Engineer: The target is a conserved protein from Sulfolobus acidocaldarius: MVAKTYKIISIDMKDQSDLKKFIYVDERCVSQVLRELPDEAFISHACELYKYLIQYKNIRIKSRTVLFLLLLLGTDNISKALNIMKEKPSGTMYQIICCNTEKGHVNKSFNLNKKLRELLSENAIHSLEWLS

The starting minibinder is: MSRKEKMRRLISEVANLPGGRRFLEENPEFLEEFEEELEEGGNEDDAFLLLNRMVTRVLMDSPEDPEELKEEYREIARD

Predicted structure:
């Protein structure tokens, strides 16, 4: 049985003073934090897009944590994404960790609807604008 | 044309592009997995996710303007 290459962790921000320790990149993984949890199929796809995009030398978004955040939010607006991160953390937030492992591919059945399929396709297409 | 037929057509088209050939070399079981999800008893949503992975790789590797591929992909997503 093959494990997922991403993980979703709930964070109670009453126990935390800032988000800094939850946002990082290391040798295999990138981690980001969200206020609202998107559909898991979207998160899975965002992680796969991230893994492809970091293979390209000419990607215009230099920060891997910013790149992953844009993919998780489904937006190409860096200023909007960074403003979300400037807001004071409160309530429950969600840490999303995406790891680049060659063996962690799991085909999980997802239920899709038209809206979600369109979001997936548009996120992929919009990310192409980041390759020069 | 049904969504399944549109998906098969798009996969066939991109399989002949350099990015598609590279994808299939890296994922030798892909076409069999894709067809299994389109067969009776398969999950068409999983077939779409498989198509999404391949088409995304081809779009990223396209040496030319991929506008026609983008529109075919969008059409399937909307269908």
């Amino acid at each position: 049985m093959v494990a997922k290459t991403y993980k979703i962790i709930s964070i109670d921000m009453k126990d935390q003073s800032d988000l800094k320790k939850f946002i990082y990149v290391d040798e295999r993984c990138v981690s980001q934090v969200l206020r609202e949890l998107p559909d898991e199929a979207f998160i899975s796809h965002a992680c796969e897009l991230y893994k492809y995009l970091i293979q390209y030398k000419n990607i215009r978004i230099k920060s891997r944590t910013v790149l992953f955040l844009l993919l998780l939010l489904g937006t190409d607006n860096i200023s909007k994404a960074l403003n979300i991160m400037k807001e004071k953390p409160s309530g429950t937030m969600y840490q999303i960790i995406c790891c680049n492992t060659e063996k962690g591919h799991v085909n999980k059945s997802f239920n899709l609807n038209k809206k979600l399929r369109e979001l997936l396709s548009e996120n992929a297409i919009h990310s192409l604008e980041w390759l020069s | 044309m049904s969504r399944k037929e549109k998906m098969r057509r798009l996969i066939s088209e991109v399989a002949n592009l350099p990015g598609g050939r590279r994808f299939l070399e890296e994922n030798p079981e892909f076409l069999e997995e894709f067809e299994e999800e389109l067969e009776e008893g398969g999950n068409e949503d999983d077939a779409f996710l498989l198509l999404n992975r391949m088409v995304t790789r081809v779009l990223m590797d396209s040496p030319e303007d991929p506008e026609e591929l983008k529109e075919e992909y969008r059409e399937i997503a909307r269908d």

Analyst: The structures and binding effects, however plausible, are computed rather than measured.

Engineer: Should the binder with valine in place of Asp79 bind worse than the starting design?

Analyst: Yes, it is predicted to bind worse. Asp79, in the binder's tail, only grazes target Arg117. Valine gains a backbone hydrogen bond to that arginine, so the contacts don't explain the drop.

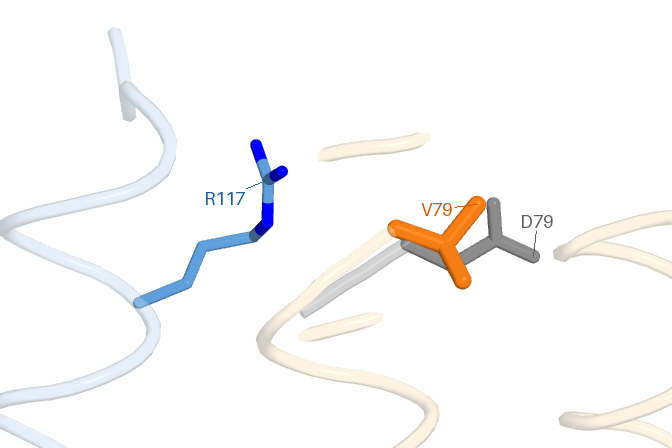
Valine (orange) in place of Asp79 (gray), beside target Arg117 (blue). Here and below, any dashes link polar atoms that lie close in one sampled model; the description keeps to bonds found in a majority of the models.

Engineer: Can I order serine in place of Asp79 without losing binding?

Analyst: Yes, predicted binding improves, and this becomes the running best. Serine makes the same backbone bond to target Arg117 as valine, so that bond alone can't explain the gain. A small, neutral, polar residue may suit the tail.

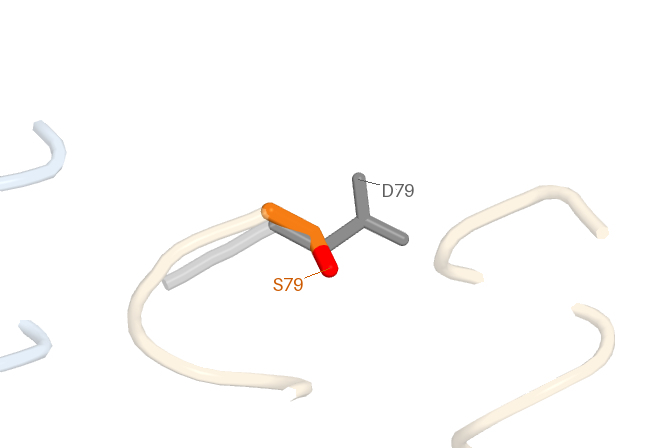
Serine in place of Asp79.

Engineer: Evaluate isoleucine in place of Met60, serine in place of Glu67 and isoleucine in place of Lys70.

Analyst: Predicted affinity falls sharply. On binder helix 4, Met60 lies against target Tyr52, Leu53, Tyr56, Leu128 and Leu131. The shorter, branched isoleucine gains target Leu49 but misses Leu128 and Leu131. The helix 5 swaps change no partners, while binder Arg53 loses its salt bridge to target Glu48. No swap can be blamed alone.

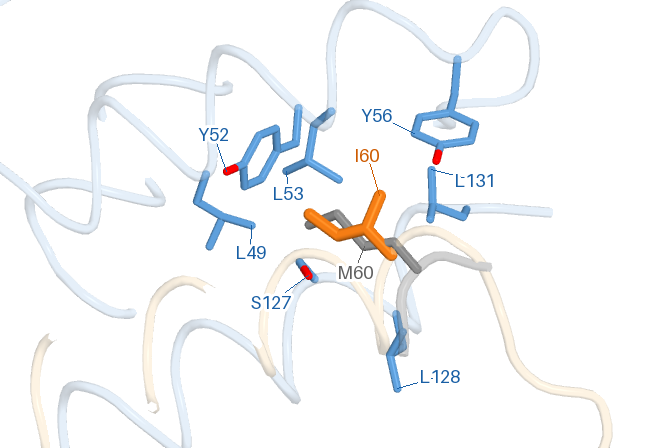
Isoleucine in place of Met60, with target Tyr52, Tyr56, Leu128 and Leu131.

Engineer: With isoleucine in place of Phe48, alanine in place of Leu59 and leucine in place of Met60, would binding remain the same?

Analyst: No, it is expected to decrease greatly. The binder shifts, and helix 4 gives up much of its hydrophobic contact. Position 48 leaves target Leu112 and Arg117, position 59 leaves target Leu128, and position 60 keeps only target Tyr56.

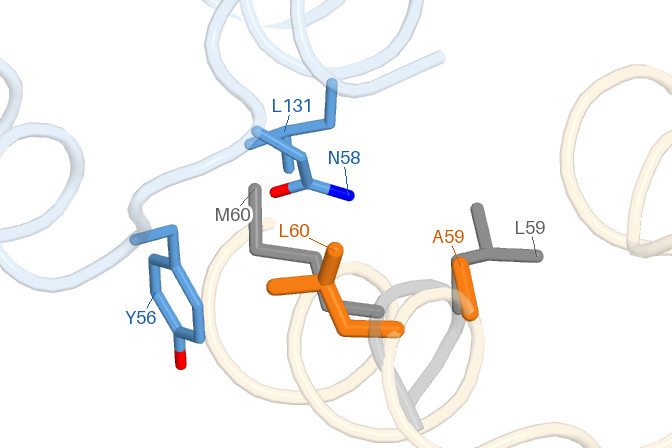
Leucine in place of Met60 and alanine in place of Leu59, overlaid on the new pose near target Tyr56, Asn58 and Leu131.

Engineer: Should tyrosine in place of Arg3, glutamine in place of Glu29 and tryptophan in place of Lys70 weaken binding?

Analyst: Yes, modelled binding is far worse. Tyrosine on helix 1 removes a positive charge near target Arg117, and position 29 stays outside the interface. Tryptophan reaches target Leu128, perhaps crowding its neighbours: binder Leu59 loses that leucine, and binder Met60 loses target Leu53 and Tyr56.

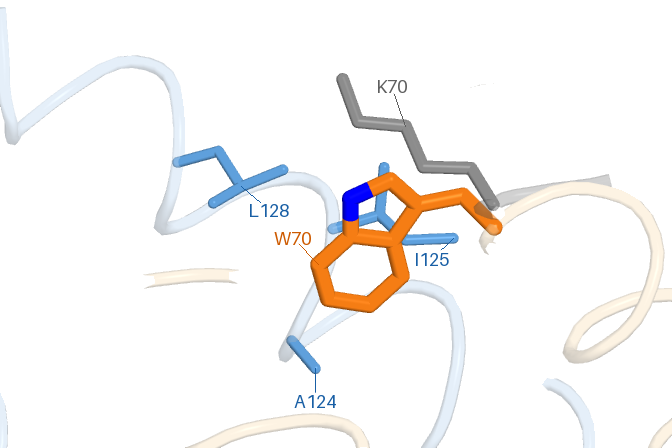
Tryptophan in place of Lys70, with target Ala124, Ile125 and Leu128.

Engineer: Can I safely order leucine in place of Arg53?

Analyst: No, binding is predicted to drop. This helix 4 arginine forms a salt bridge with target Glu48. Leucine rests against target Tyr52 and Val106 instead, which apparently doesn't make up for the lost charge pair.

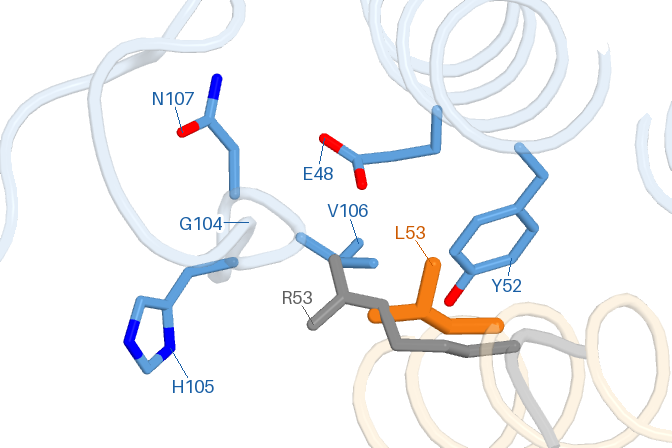
Leucine in place of Arg53, with target Glu48, Tyr52 and Val106.

Engineer: Evaluate asparagine in place of Asp46, isoleucine in place of Thr56 and aspartate in place of Glu75.

Analyst: Computed affinity increases, and all three join the running best. On helix 4, asparagine keeps the hydrogen bond to target Ser109 and adds one to the backbone of target Phe110. Isoleucine trades target Tyr52 for Leu49 and keeps Ala124, a plausible nonpolar match. Position 75 has no lasting contact. The trial doesn't separate their contributions.

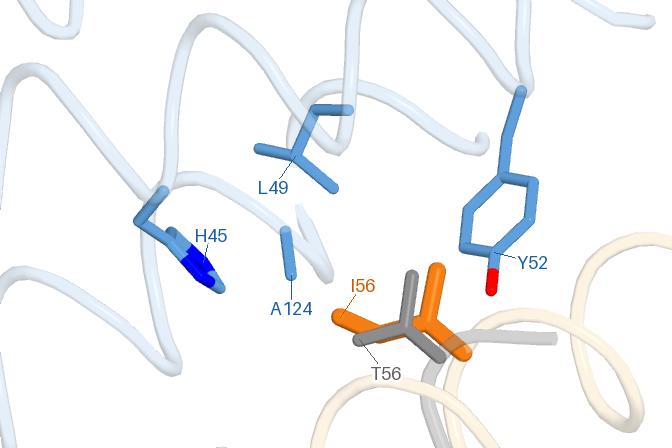
Isoleucine in place of Thr56, with target Leu49, Tyr52 and Ala124.

Engineer: If isoleucine in place of Glu33 and asparagine in place of Arg74 were the only differences, would binding hold?

Analyst: No, predicted binding falls steeply. On helix 5, Arg74 pairs with target Glu122 and leans on target Ile125. Asparagine exchanges these for a hydrogen bond to target Ser121, possibly a poor trade. The helix 3 isoleucine merely brushes target Val106.

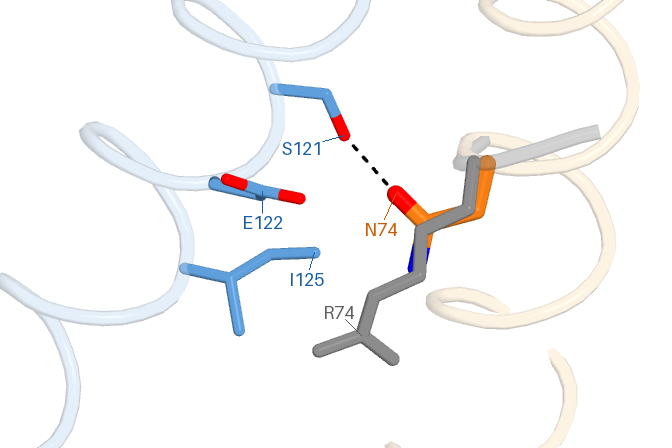
Asparagine in place of Arg74, with target Ser121, Glu122 and Ile125.

Engineer: Should glutamate in place of Asp61 bind worse than the running best?

Analyst: No, the prediction is about the same, so Asp61 stays. Either acid on helix 4 hydrogen-bonds to target Tyr56, and the extra length seems to matter little.

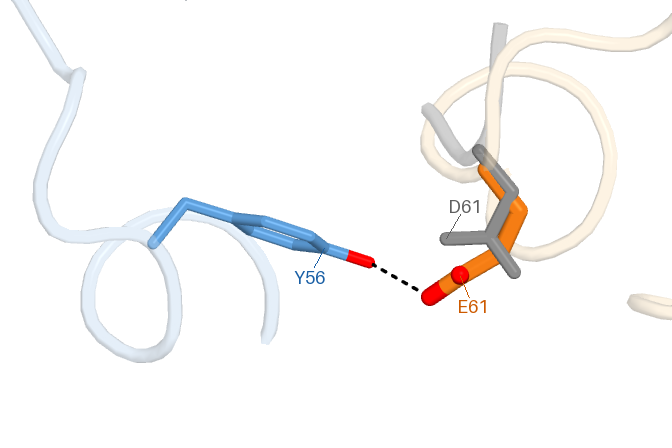
Glutamate in place of Asp61, with target Tyr56.

Engineer: Can I order valine in place of Phe23 and proline in place of Ile56 without worry?

Analyst: No, a large loss is expected. Valine on helix 2 gives up a faint contact with target Tyr52. Proline still meets target Leu49 and Ala124, but it lacks a backbone NH and may distort helix 4, where binder Asp61 loses its bond to target Tyr56.

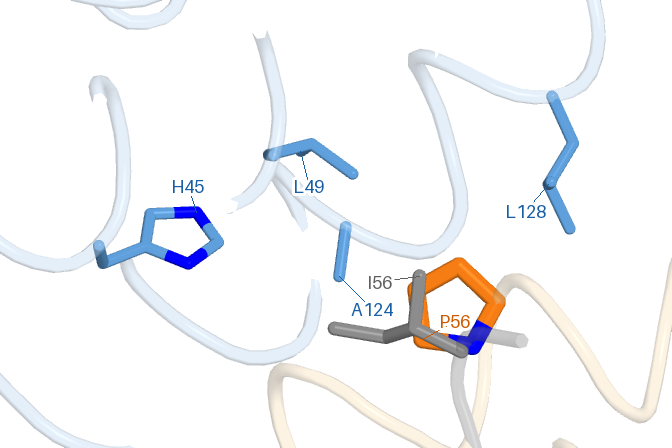
Proline in place of Ile56, with target Leu49 and Ala124.

Engineer: Evaluate valine in place of Asp45, serine in place of Asn46 and histidine in place of Ile56.

Analyst: Modelled affinity decreases greatly. The pose changes, and the start of helix 4 loses hydrogen bonds to target Ser109 and the backbones of target Phe110 and Leu112. Valine adds target Arg117 and Leu120, while histidine bonds to target Ser127 among nearby leucines, apparently without compensating.

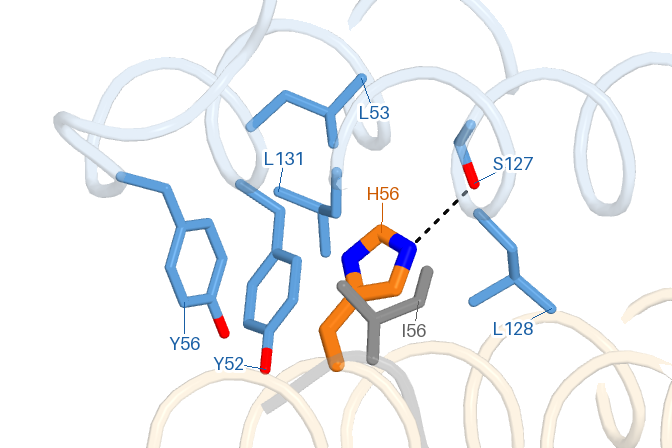
Histidine in place of Ile56, overlaid on the new pose near target Tyr52, Ser127 and Leu128.

Engineer: With phenylalanine in place of the binder's Leu49 and leucine in place of Lys70, would binding stay the same?

Analyst: No, it is predicted to increase, and both enter the running best. The binder resettles. Position 49 on helix 4 moves from target Phe110 and Leu112 to Leu120, and position 70 on helix 5 from target Ile125 to Leu128 and Glu129. Binder Asp45 gains a salt bridge to target Arg117. Better hydrophobic fit is plausible, though neither swap is isolated.

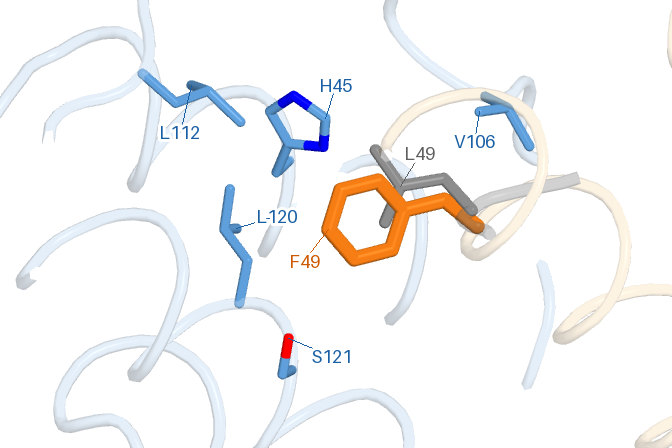
Phenylalanine in place of Leu49, overlaid on the new pose near target Leu112 and Leu120.

Engineer: Should valine in place of Phe23 and lysine in place of Ala77 bind worse?

Analyst: Yes, far worse by prediction. Phe23 only skims target Tyr52, as Ala77 on helix 5 does target Ile125. The variant can't be placed reliably on the target, so its contacts offer no explanation.

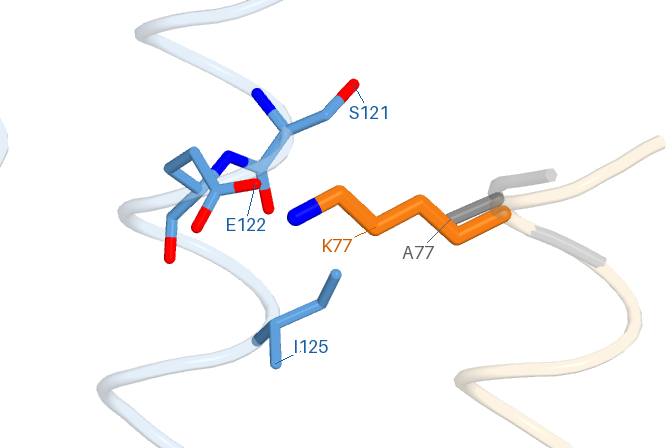
Lysine in place of Ala77, laid onto the earlier pose near target Ser121, Glu122 and Ile125.

Engineer: Can I order isoleucine in place of Asn43 and alanine in place of Leu50 without losing binding?

Analyst: Yes, predicted binding holds about steady, though neither swap is carried forward. Loop position 43 trades a bond to the backbone of target Ser109 for nonpolar contact with target Phe110. That may offset the small alanine on helix 4 nearly losing target Val106.

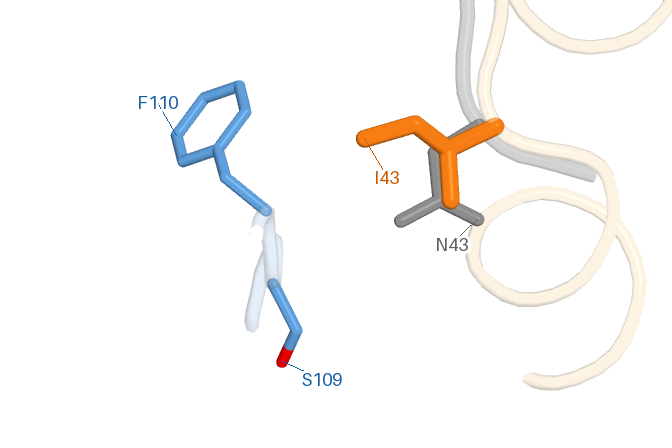
Isoleucine in place of Asn43, with target Ser109 and Phe110.

Engineer: Evaluate glycine in place of Asn52.

Analyst: Computed affinity drops sharply. From the middle of helix 4, Asn52 hydrogen-bonds to target Ser127 and the backbone of target Ala124. Glycine loses these bonds, and the binder shifts. Its flexibility may also weaken the helix.

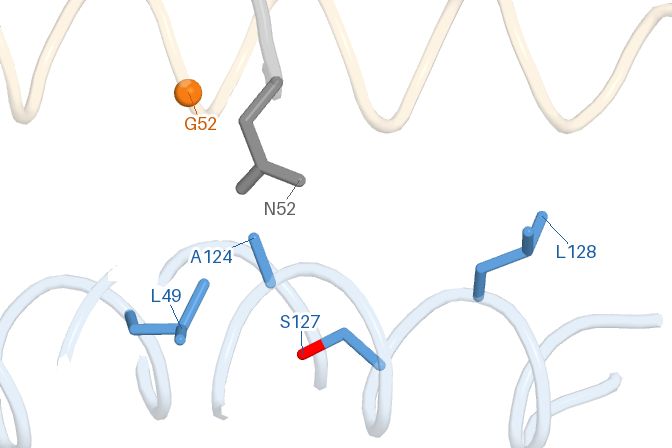
Glycine in place of Asn52, with target Ala124 and Ser127.

Engineer: Would binding be unchanged with leucine in place of Phe49, alanine in place of Leu50 and lysine in place of Arg53?

Analyst: No, a large decrease is predicted. Leucine keeps target Leu120 and adds His45, while alanine leaves target Val106. Lysine keeps target Tyr52 but loses target Leu49, Val106 and the bond to the His105 backbone. Arginine's broad guanidinium group may matter here, but the swaps act together.

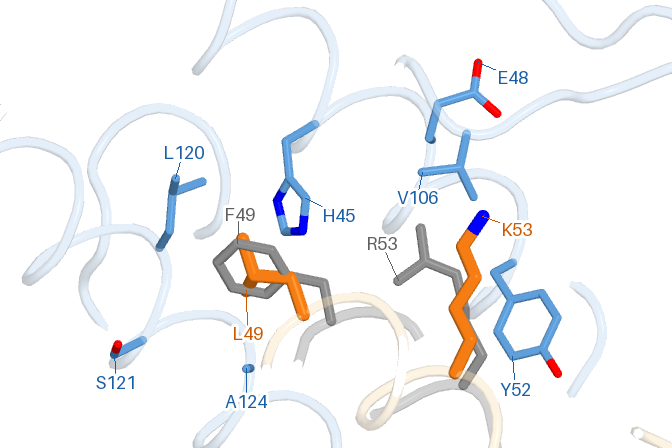
Lysine in place of Arg53 and leucine in place of Phe49, with target His45, Tyr52, Val106 and Leu120.

Engineer: Should methionine in place of Phe23 and glutamine in place of Tyr73 weaken binding?

Analyst: Yes, expected binding is far worse. Phe23 hardly reaches the target, whereas Tyr73 on helix 5 covers target Ala124, Ile125 and Leu128. Losing that ring could be costly, but the variant has no trustworthy pose to show it.

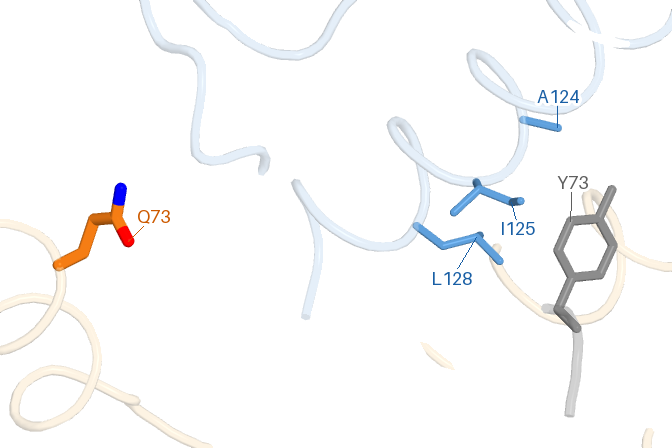
Glutamine in place of Tyr73, laid onto the earlier pose near target Ala124, Ile125 and Leu128.

Engineer: Can I safely order aspartate in place of Glu40, threonine in place of Ile56 and isoleucine in place of Met60?

Analyst: No, modelled binding drops. Loop position 40 stays off the target, and position 60 keeps target Tyr56 and Leu131. The smaller, more polar threonine loses target Leu53 and Leu128, a possible cause.

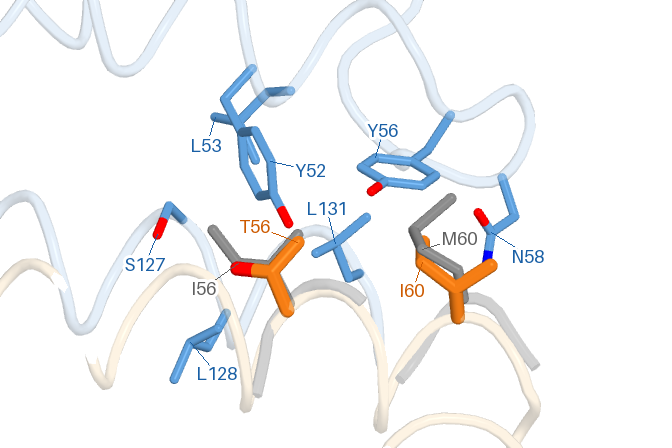
Threonine in place of Ile56 and isoleucine in place of Met60, with target Leu53, Tyr56, Leu128 and Leu131.

Engineer: Evaluate arginine in place of Glu33 and threonine in place of Asn43.

Analyst: Predicted affinity decreases greatly. Reversing the charge on helix 3 removes a salt bridge to target Lys108, and threonine loses the bond to the backbone of target Ser109. Both probably loosen the hold on that target loop.

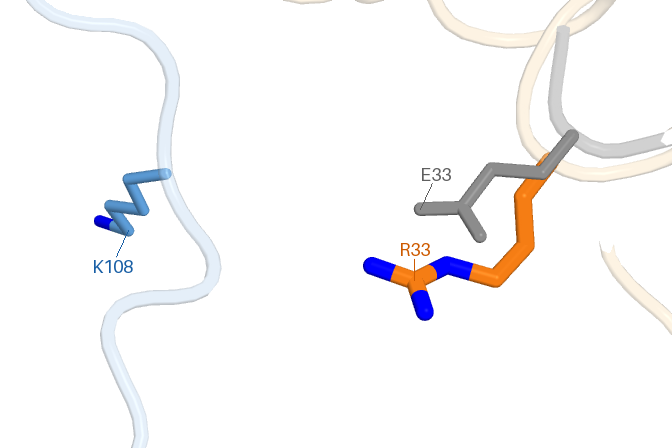
Arginine in place of Glu33, with target Lys108.

Engineer: Which design is best overall?

Analyst: The one carrying Asn46, Phe49, Ile56, Leu70, Asp75 and Ser79, predicted to bind far better than the start: MSRKEKMRRLISEVANLPGGRRFLEENPEFLEEFEEELEEGGNEDNAFFLLNRMVIRVLMDSPEDPEELLEEYRDIARS

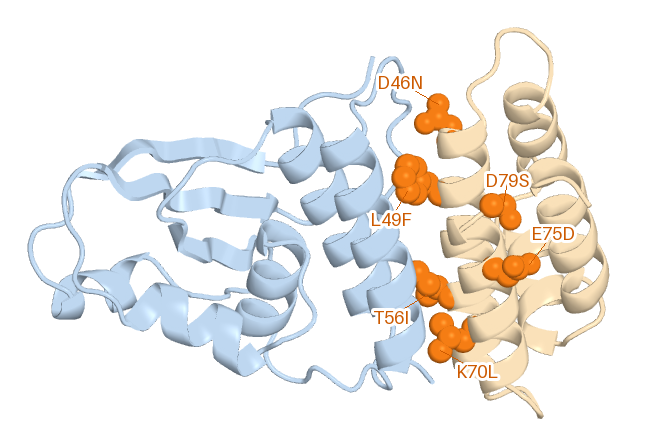
The final complex, with the target pale blue, the binder pale orange and changed side chains as orange spheres.

Engineer: What does this target want from a binder?

Analyst: The predictions favor hydrophobic side chains along binder helices 4 and 5. Binder Ile56, Leu59, Met60, Leu70 and Tyr73 cover the patch around target Tyr52, Tyr56, Leu128 and Leu131, and binder Phe49 meets target Leu120.

They also favor polar anchors: binder Asn52 for target Ala124 and Ser127, binder Arg53 for target Tyr52 and His105, and binder Asn46 for target Ser109. Charges are complementary, with binder Glu33 and Glu37 facing target Lys108, binder Asp45 facing target Arg117, and binder Arg74 facing target Glu129. At the binder's tail, serine is favored.

They disfavor glycine or proline in the middle of helix 4, trimming the hydrophobic face and removing those charged side chains, though much of that evidence comes from combined swaps.